# Shaping a nanobody against a Rhizobium DUF982 protein

The target is a DUF982 domain-containing protein from Rhizobium, and the sequence used here may be just one domain of it. The site is mostly helical, bordered by a short stretch of strand and the N-terminal loop.

Target sequence: MEWDTPIEFDPVILMFHDPDRLLSVRTAIGAANALMKEFPCDDGEEFLAAIKVCLDVVQGNAAPGELRAAIIRAAAEAGITAIAVLH

Starting nanobody: EVQLVESGGGLVQPGRSLTLSCAASGFTISRGLNGWYRQAPGKQRELVAAILARLSTYADSVKGRFTISRDNAKNSIYLQMNSLRPEDTALYYCAANVDPYTGRAYWGQGTQVTVSS

This is the structural model for those sequences.
């Protein structure tokens, strides 16, 4: 079984350089993977807060939108440009 | 090939301890959200514990009794279960996420834990 229902939020596009590339983040699992695999540091205040929100969302103790906001803050802390996709 | 293999389940008396192990192959377990789920007969599957980076979360019913951990050198995650109770009886599944773009998770086949007098 995959996770029974993807825990989704409106996408955030993370922009990386060297080389230039884009990563779309729209699920709790995708956010967790991005934090662990793509971020340059694992000890920033906003990084750790985003990790905590990931765990809270997966446990059902926080809304997916809270994780979207936390990813944006963690990206800013790490010097990663984050673009919120609006509709 | 991506594979997760659980071990360590069994029949134990209440108040005893067990350690569940989950060995991963085909990917590096340290990079994603990893967790333990359980499902008792007639019940919905529930998240028991999850680990991401150096932070962990637990179901309220197991806080203070269970500890999740990860050993990157062995590419494995563990669940230390202390003070076991009959209501902990369930099939325990290891889950891991390997694909940052799809969010796909992989599951082991499960290991049975039975707590009975």
């Amino acid at each position: 079984m995959e996770w029974d229902t993807p825990i989704e939020f409106d996408p955030v596009i993370l922009m990386f350089h060297d080389p230039d590339r884009l990563l779309s983040v729209r699920t709790a699992i995708g956010a967790a993977n991005a934090l662990m695999k793509e971020f340059p540091c694992d000890d920033g205040e906003e990084f750790l807060a985003a990790i905590k929100v990931c765990l809270d969302v997966v446990q059902g103790n926080a809304a997916p939108g809270e994780l979207r906001a936390a990813i944006i803050r963690a990206a800013a802390e790490a010097g990663i440009t984050a673009i919120a996709v609006l509709h | 090939e991506v594979q997760l293999v659980e071990s360590g389940g069994g029949l134990v008396q209440p108040g005893r301890s067990l350690t569940l192990s989950c060995a991963a192959s085909g990917f590096t377990i340290s990079r994603g959200l990893n967790g333990w789920y359980r499902q008792a007969p007639g019940k919905q599957r529930e998240l028991v514990a999850a680990i991401l980076a150096r932070l962990s979360t637990y179901a309220d019913s197991v806080k203070g009794r269970f500890t999740i951990s990860r050993d990157n050198a062995k590419n494995s995650i563990y669940l230390q279960m202390n003070s076991l109770r009959p209501e902990d009886t369930a099939l325990y599944y290891c889950a891991a996420n390997v694909d940052p773009y799809t969010g796909r998770a992989y599951w082991g086949q499960g290991t049975q834990v039975t707590v009975s007098s």

All structures here are computed, and every verdict on binding is a prediction from a modelled interface, not a measurement. Residues are numbered sequentially along each chain, not by an antibody scheme.

At the outset, the binder's CDR2 lies against the target's helices, while binder Leu33, Tyr37 and Ala105 gather around target Trp3. Each mutant is made from the parent sequence, the best binder so far, and replaces it only by coming out ahead.

## 1. What does p.Arg31His do in CDR1?

It is predicted to be harmless, with no gain. The arginine only grazes target Met36, whereas the histidine hydrogen-bonds to target Lys37. That bond may do little more than replace bonds to water.

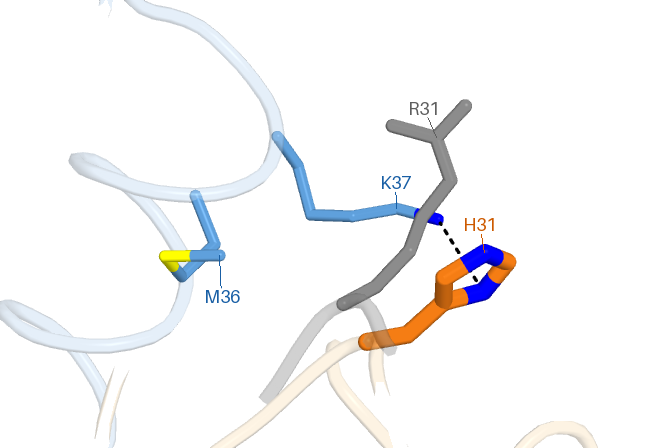
The p.Arg31His site with target Met36 and Lys37, showing the old side chain in gray, the new one in orange and target residues in blue. These views use one predicted model apiece and draw its polar contacts as dashes; the text counts only contacts that most of the models share.

## 2. Does a longer acid in CDR3, p.Asp99Glu, matter?

Predicted affinity stays about the same. Either side chain merely brushes target Asn33, so the extra methylene keeps the charge and finds no new partner.

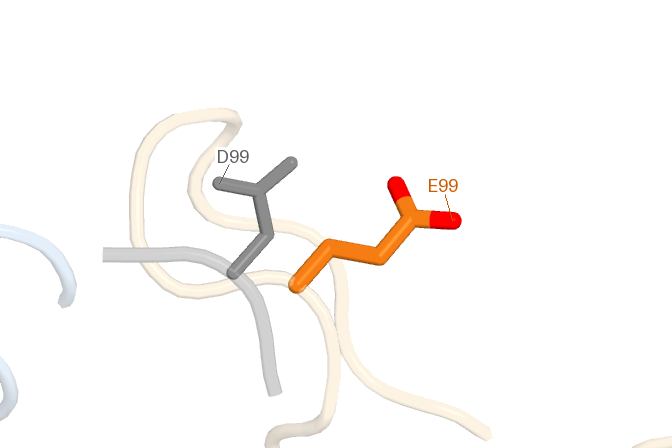
The p.Asp99Glu site, with no target residue near enough to draw.

## 3. How do p.Ala53Glu and p.Arg104Lys fare together?

They come out behind in the prediction. In CDR2, Ala53 rests against target Met36 and Ile51, while Arg104 in CDR3 has no consistent partner. A charged group might suit that nonpolar spot poorly, but the mutant cannot be placed reliably on the target, and neither mutation can be singled out.

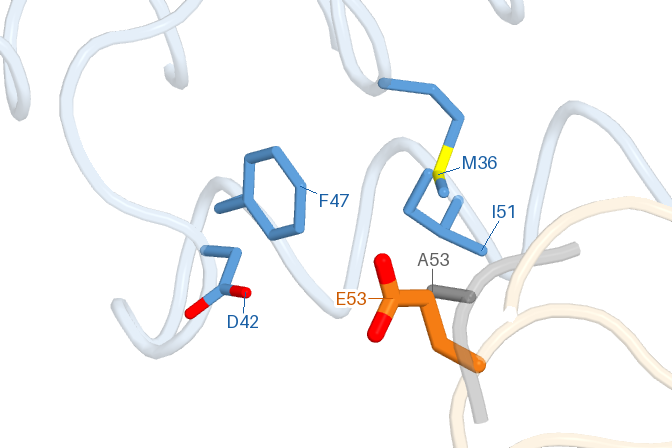
The p.Ala53Glu site with target Met36, Asp42, Phe47 and Ile51.

## 4. What follows from pairing p.Arg31Tyr with p.Pro100Ala?

The prediction is essentially level. In CDR3, Pro100 lies against target Asn33 and Lys37, and alanine keeps only the Asn33 contact. Meanwhile, the new CDR1 tyrosine leans on Lys37, so one mutation may compensate for the other. Neither is kept.

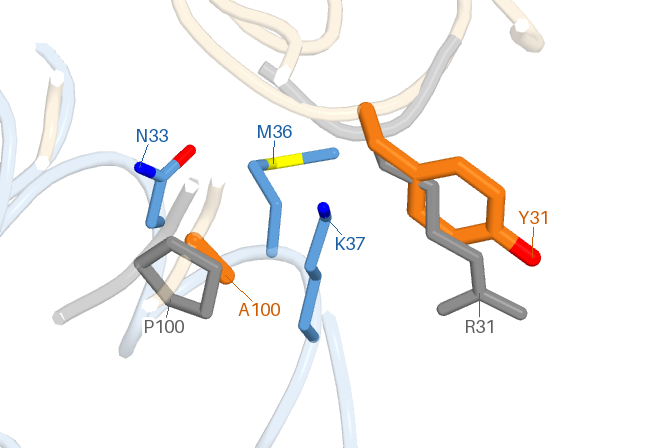
The p.Pro100Ala and p.Arg31Tyr sites with target Asn33, Met36 and Lys37.

## 5. What difference does one hydroxyl, p.Ala105Ser, make?

Predicted affinity increases, and Ser105 enters the parent sequence. Near the end of CDR3, alanine simply sits against target Trp3, whereas serine forms a hydrogen bond with it. Tryptophan is largely nonpolar, but its ring NH and backbone offer polar partners, and serine can probably reach one with little added bulk.

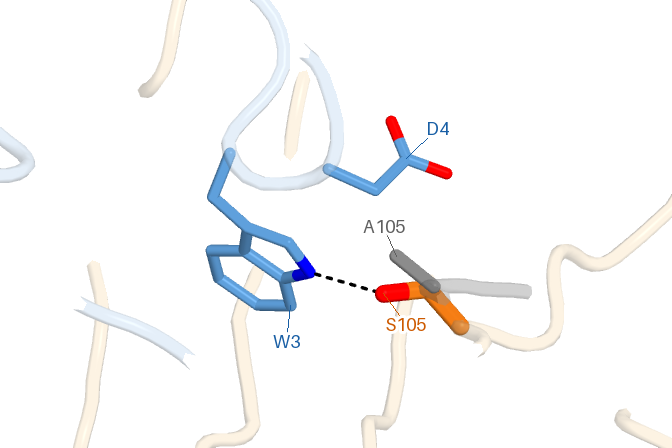
The p.Ala105Ser site with target Trp3 and Asp4.

## 6. Where do p.Asn34Val and p.Ser56Tyr lead?

The pair is predicted to be harmful. Valine in CDR1 gives up asparagine's faint contact with target Trp3, and tyrosine in CDR2 only skims target Leu55, as serine does. Binder Trp107 now meets Trp3, but binder Ser105 loses its hydrogen bond to it. That loss may explain the result, though either mutation could cause it.

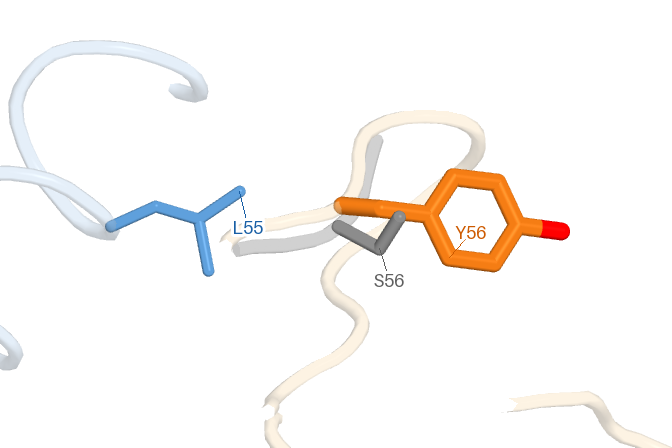
The p.Ser56Tyr site with target Leu55.

## 7. What happens in CDR1 with p.Arg31Gln?

Predicted affinity decreases. In the current parent sequence, Arg31 lies along target Lys37 and shares a backbone hydrogen bond with it. Glutamine makes only glancing contact with target Asn33, Met36 and Lys37, and binder Val98 and Pro100 also lose their hold on Lys37. Arginine, histidine and tyrosine can each engage that lysine, which may be what sets glutamine apart.

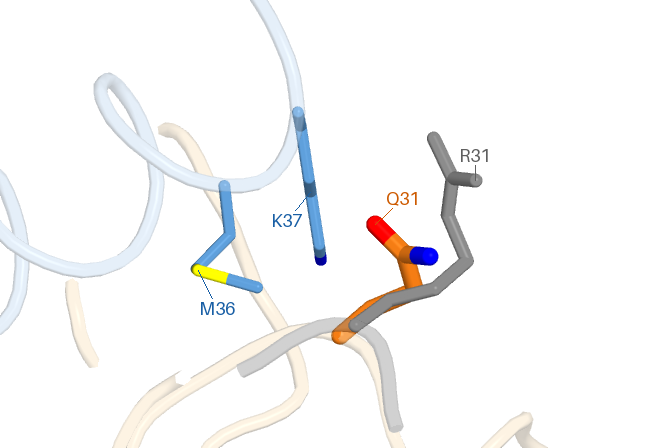
The p.Arg31Gln site with target Met36 and Lys37.

## 8. How does CDR3 respond to p.Val98His?

This mutant comes out ahead in the prediction, so His98 is carried forward. Both residues make a backbone hydrogen bond to target Lys37, and the contacts leave the gain unexplained. An effect on the loop's shape or solvation is possible.

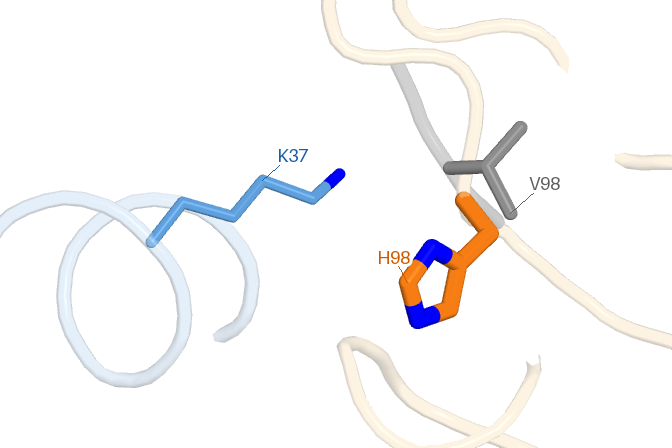
The p.Val98His site with target Lys37.

## 9. What comes of replacing two asparagines, p.Asn34Leu and p.Asn97Ser?

Together they are predicted to be helpful, and both join the parent sequence. Position 34 in CDR1 remains at the fringe of target Trp3. In CDR3, serine keeps the hydrogen bond to target Asn33 but withdraws from target Ile29.

Binder Leu33 now settles against target Ile29 and Ala32, and binder Arg31 bonds to the backbone of target Met36. The shorter serine may let CDR1 move closer, although this mutant alone cannot divide the credit.

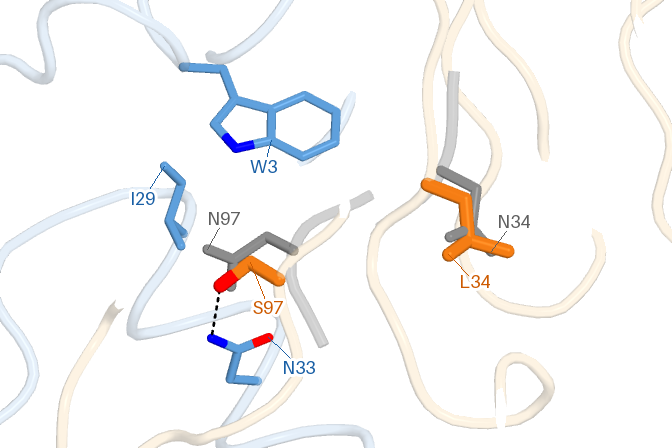
The p.Asn97Ser and p.Asn34Leu sites with target Trp3, Ile29 and Asn33.

## 10. What if an acid replaces a CDR3 ring, as in p.Tyr101Glu?

The mutant falls behind in the prediction. Tyr101 rests on target Leu23 and Glu38 and hydrogen-bonds to target Arg21 and Glu38. Glutamate retains only the Leu23 contact. It could in principle pair with Arg21, but no salt bridge appears, and the like charge of Glu38 may repel it.

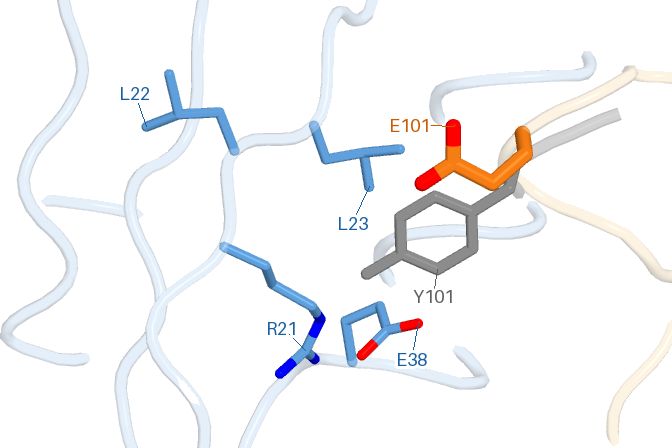
The p.Tyr101Glu site with target Arg21, Leu22, Leu23 and Glu38.

## 11. Does p.Leu55Met in CDR2 shift the balance?

Predicted affinity hardly moves, and leucine stays. Both side chains lie against target Ile51 and Lys52, and methionine also reaches target Leu48. The cost of ordering a more flexible chain may cancel the added contact.

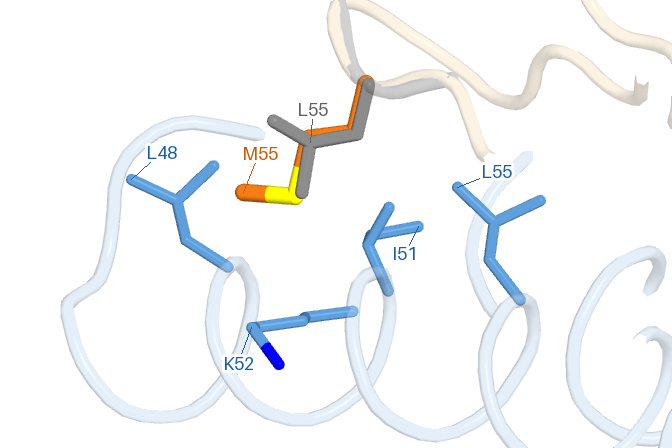
The p.Leu55Met site with target Leu48, Ile51, Lys52 and Leu55.

## 12. What does added bulk, p.Ala53Val with p.Gly103Ala, bring?

It brings a decrease in predicted affinity. Valine in CDR2 adds target Phe47 to alanine's contacts with Met36 and Ile51, while Ala103 in CDR3 only brushes target Ile29 and Asn33. Binder Leu33, however, loses Ile29. Either larger side chain might prop the surfaces apart, so that a local gain costs contact elsewhere.

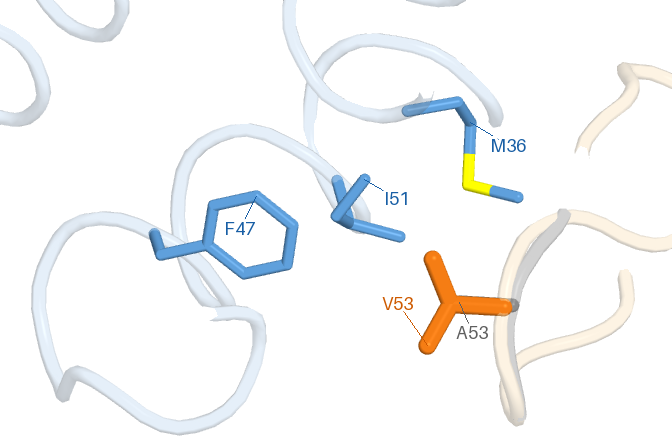
The p.Ala53Val site with target Met36, Phe47 and Ile51.

## 13. What does the reversion p.Ser97Asn reveal?

Restoring asparagine is predicted to be harmful. It keeps the bond to target Asn33 and regains target Ile29, and binder Ser105 picks up a bond to target Asp4. Yet binder Leu33 leaves target Ile29 and Ala32, and binder Pro100 leaves target Leu23.

Because binder Leu34 is unchanged, this isolates a benefit of Ser97. The likely reason is that serine supplies the hydrogen bond while leaving the nonpolar patch to Leu33.

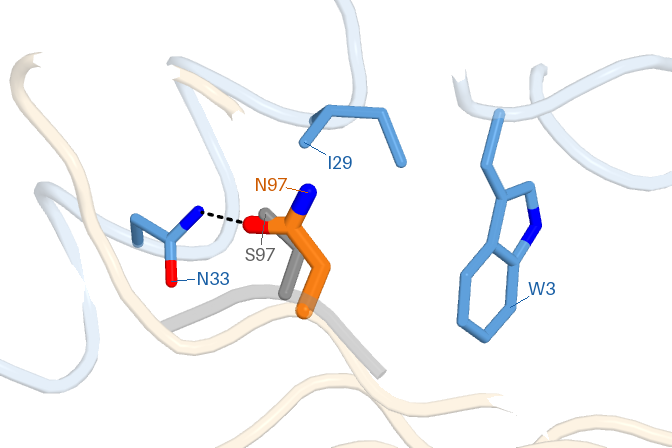
The p.Ser97Asn site with target Trp3, Ile29 and Asn33.

## 14. How does p.Pro100Ala behave on its own?

It comes out behind in the prediction. By now, this CDR3 proline touches target Leu23, Asn33, Ala34 and Lys37. Alanine holds only Asn33, and binder Tyr101 loses its bond to target Glu38, though binder Ser105 gains packing against target Trp3.

Proline probably both fills space and steadies the loop. The level result in mutant 4 may reflect the accompanying Tyr31, or proline's smaller footprint at that stage.

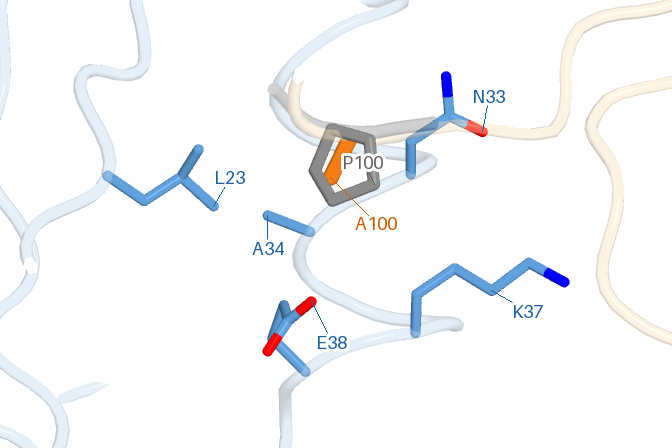
The p.Pro100Ala site with target Leu23, Asn33, Ala34, Lys37 and Glu38.

## 15. What is the effect of a methyl group in CDR1, p.Gly32Ala?

Predicted affinity increases, and the parent sequence takes on Ala32. Neither residue has a lasting contact with the target. Elsewhere, binder Ala53 loses target Ile51 and binder Pro100 loses target Ala34, so contacts do not account for the gain. Alanine restricts the backbone more than glycine and may help hold CDR1 in shape.

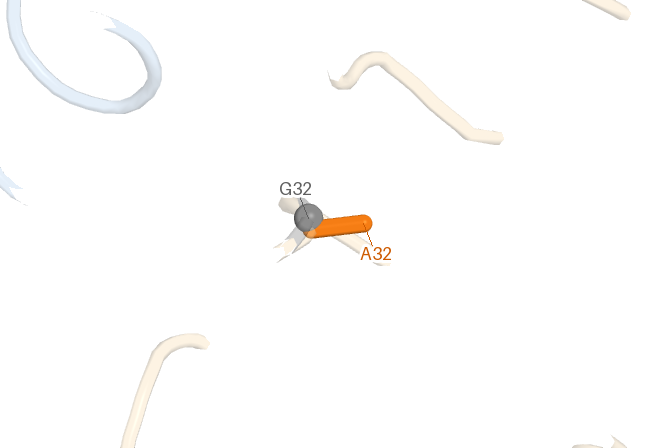
The p.Gly32Ala site, with no target residue close enough to show.

## 16. How do p.Ala53Gly and p.Ser97Asn combine?

The mutant lands far behind in the prediction. Glycine in CDR2 scarcely reaches target Met36. With Asn97 present, binder Leu33 again loses target Ile29 and Ala32, and binder His98 loses its backbone bond to target Asn33.

Binder Arg54 gains a salt bridge and a hydrogen bond to target Asp42, evidently too little to compensate. Glycine may deepen the penalty already seen for Asn97, but it is not tested alone.

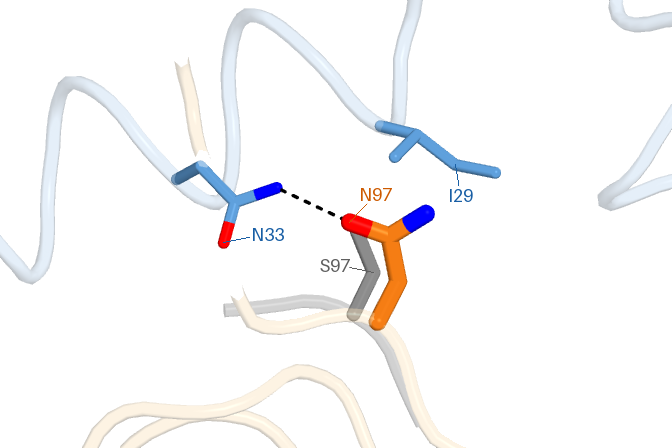
The p.Ser97Asn site with target Ile29 and Asn33.

## 17. What happens at the base of CDR3 with p.Ala95Met?

The mutation is predicted to be harmful. Alanine sits against target Trp3, whereas methionine finds no stable contact. Binder Leu33 also loses its packing with Trp3, and binder Tyr37 and Ser105 lose their hydrogen bonds to it, while binder Tyr93 picks up target Met1. The long side chain probably crowds the space that the tryptophan occupies.

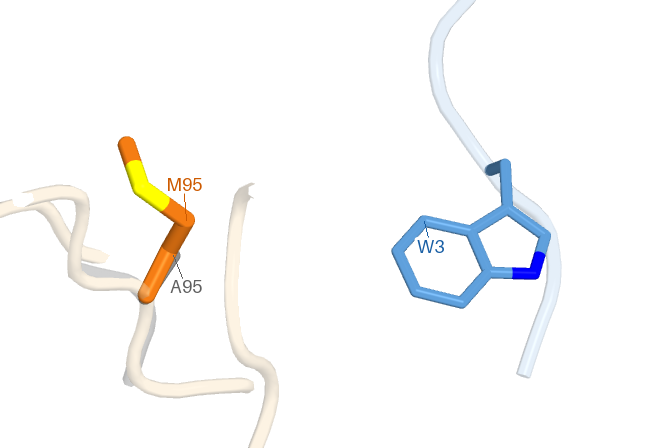
The p.Ala95Met site with target Trp3.

## 18. What does removing a hydroxyl, p.Tyr101Phe, do?

Predicted affinity decreases. The CDR3 ring still rests on target Leu23 and Glu38, and binder Pro100 gains contact with Glu38, but the hydrogen bonds to target Arg21 and Glu38 disappear. Taken with the glutamate mutant, this suggests that the position needs ring and hydroxyl together.

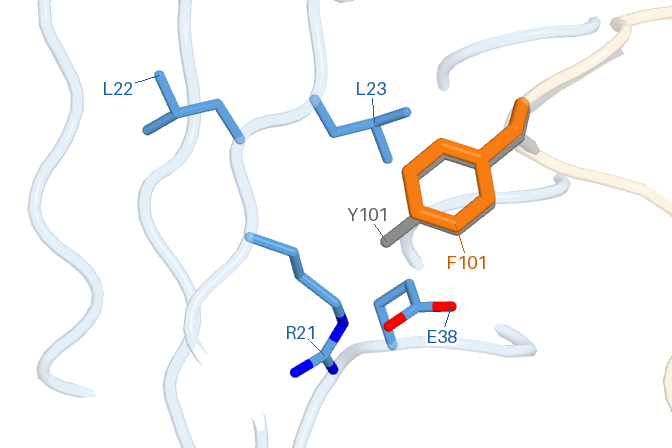
The p.Tyr101Phe site with target Arg21, Leu22, Leu23 and Glu38.

## 19. What if two CDR3 serines revert, through p.Ser97Asn and p.Ser105Ala?

Predicted affinity decreases sharply. Ser105 by now hydrogen-bonds to target Trp3 and Asp4, while alanine only leans on Trp3. Binder Leu33 once more loses target Ile29 and Ala32. Binder Tyr37 trades its bond to the Trp3 backbone for another to the same residue, and binder Arg54 meets target Leu48. The drop is consistent with the loss of two benefits, each seen separately before.

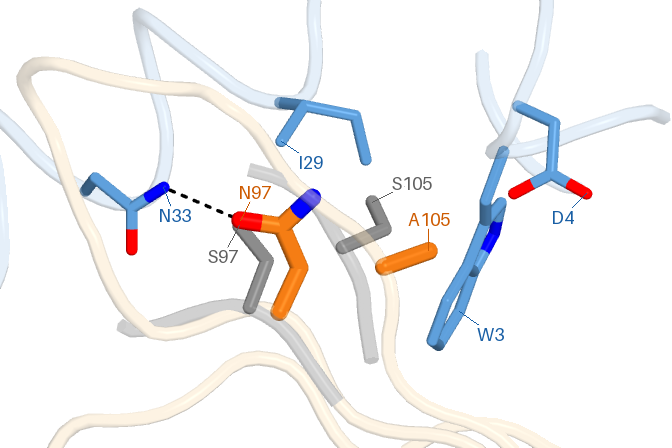
The p.Ser97Asn and p.Ser105Ala sites with target Trp3, Asp4, Ile29 and Asn33.

## What does this target want from a binder?

The best design is mutant 15, which carries p.Gly32Ala, p.Asn34Leu, p.Asn97Ser, p.Val98His and p.Ala105Ser. It comes out far ahead of the start in the prediction, and its interface is modelled with confidence.

Final sequence: EVQLVESGGGLVQPGRSLTLSCAASGFTISRALLGWYRQAPGKQRELVAAILARLSTYADSVKGRFTISRDNAKNSIYLQMNSLRPEDTALYYCAASHDPYTGRSYWGQGTQVTVSS

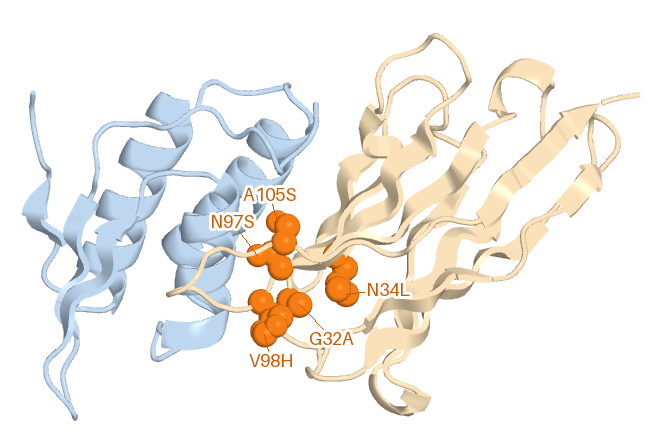
The whole final complex, with the target in pale blue, the binder in pale orange and side chains that differ from the start as orange spheres.

Around target Trp3, the predictions favor room and well-placed polar groups: a small alanine at binder position 95 and a hydrogen-bonding serine at 105. The binder's framework completes the hold on this loop, with Tyr37 bonding to its backbone, Arg45 pairing with target Glu2 and Trp107 bonding to target Asp4.

On the helices, they favor a short polar residue at binder position 97, which bonds to target Asn33 and appears to leave target Ile29 and Ala32 to binder Leu33. Binder Leu47, Leu52, Ala53 and Leu55 provide further nonpolar contact, and methionine is tolerated at 55.

Toward target Lys37, Glu38 and the strand, the modelled preference is for binder Pro100, Tyr101 with its hydroxyl, and a residue at 31 that can engage the lysine. Binder Ala32 and His98 are also favored, for reasons the contacts do not reveal.

The predictions argue against glutamine at binder position 31, methionine at 95, asparagine at 97, alanine alone at 100, and glutamate or phenylalanine at 101. Replacing Ala53 also fares poorly, though always in company with another mutation. Across these mutants, a new contact seems to count for little if it comes at the expense of the hold on target Trp3 or Ile29.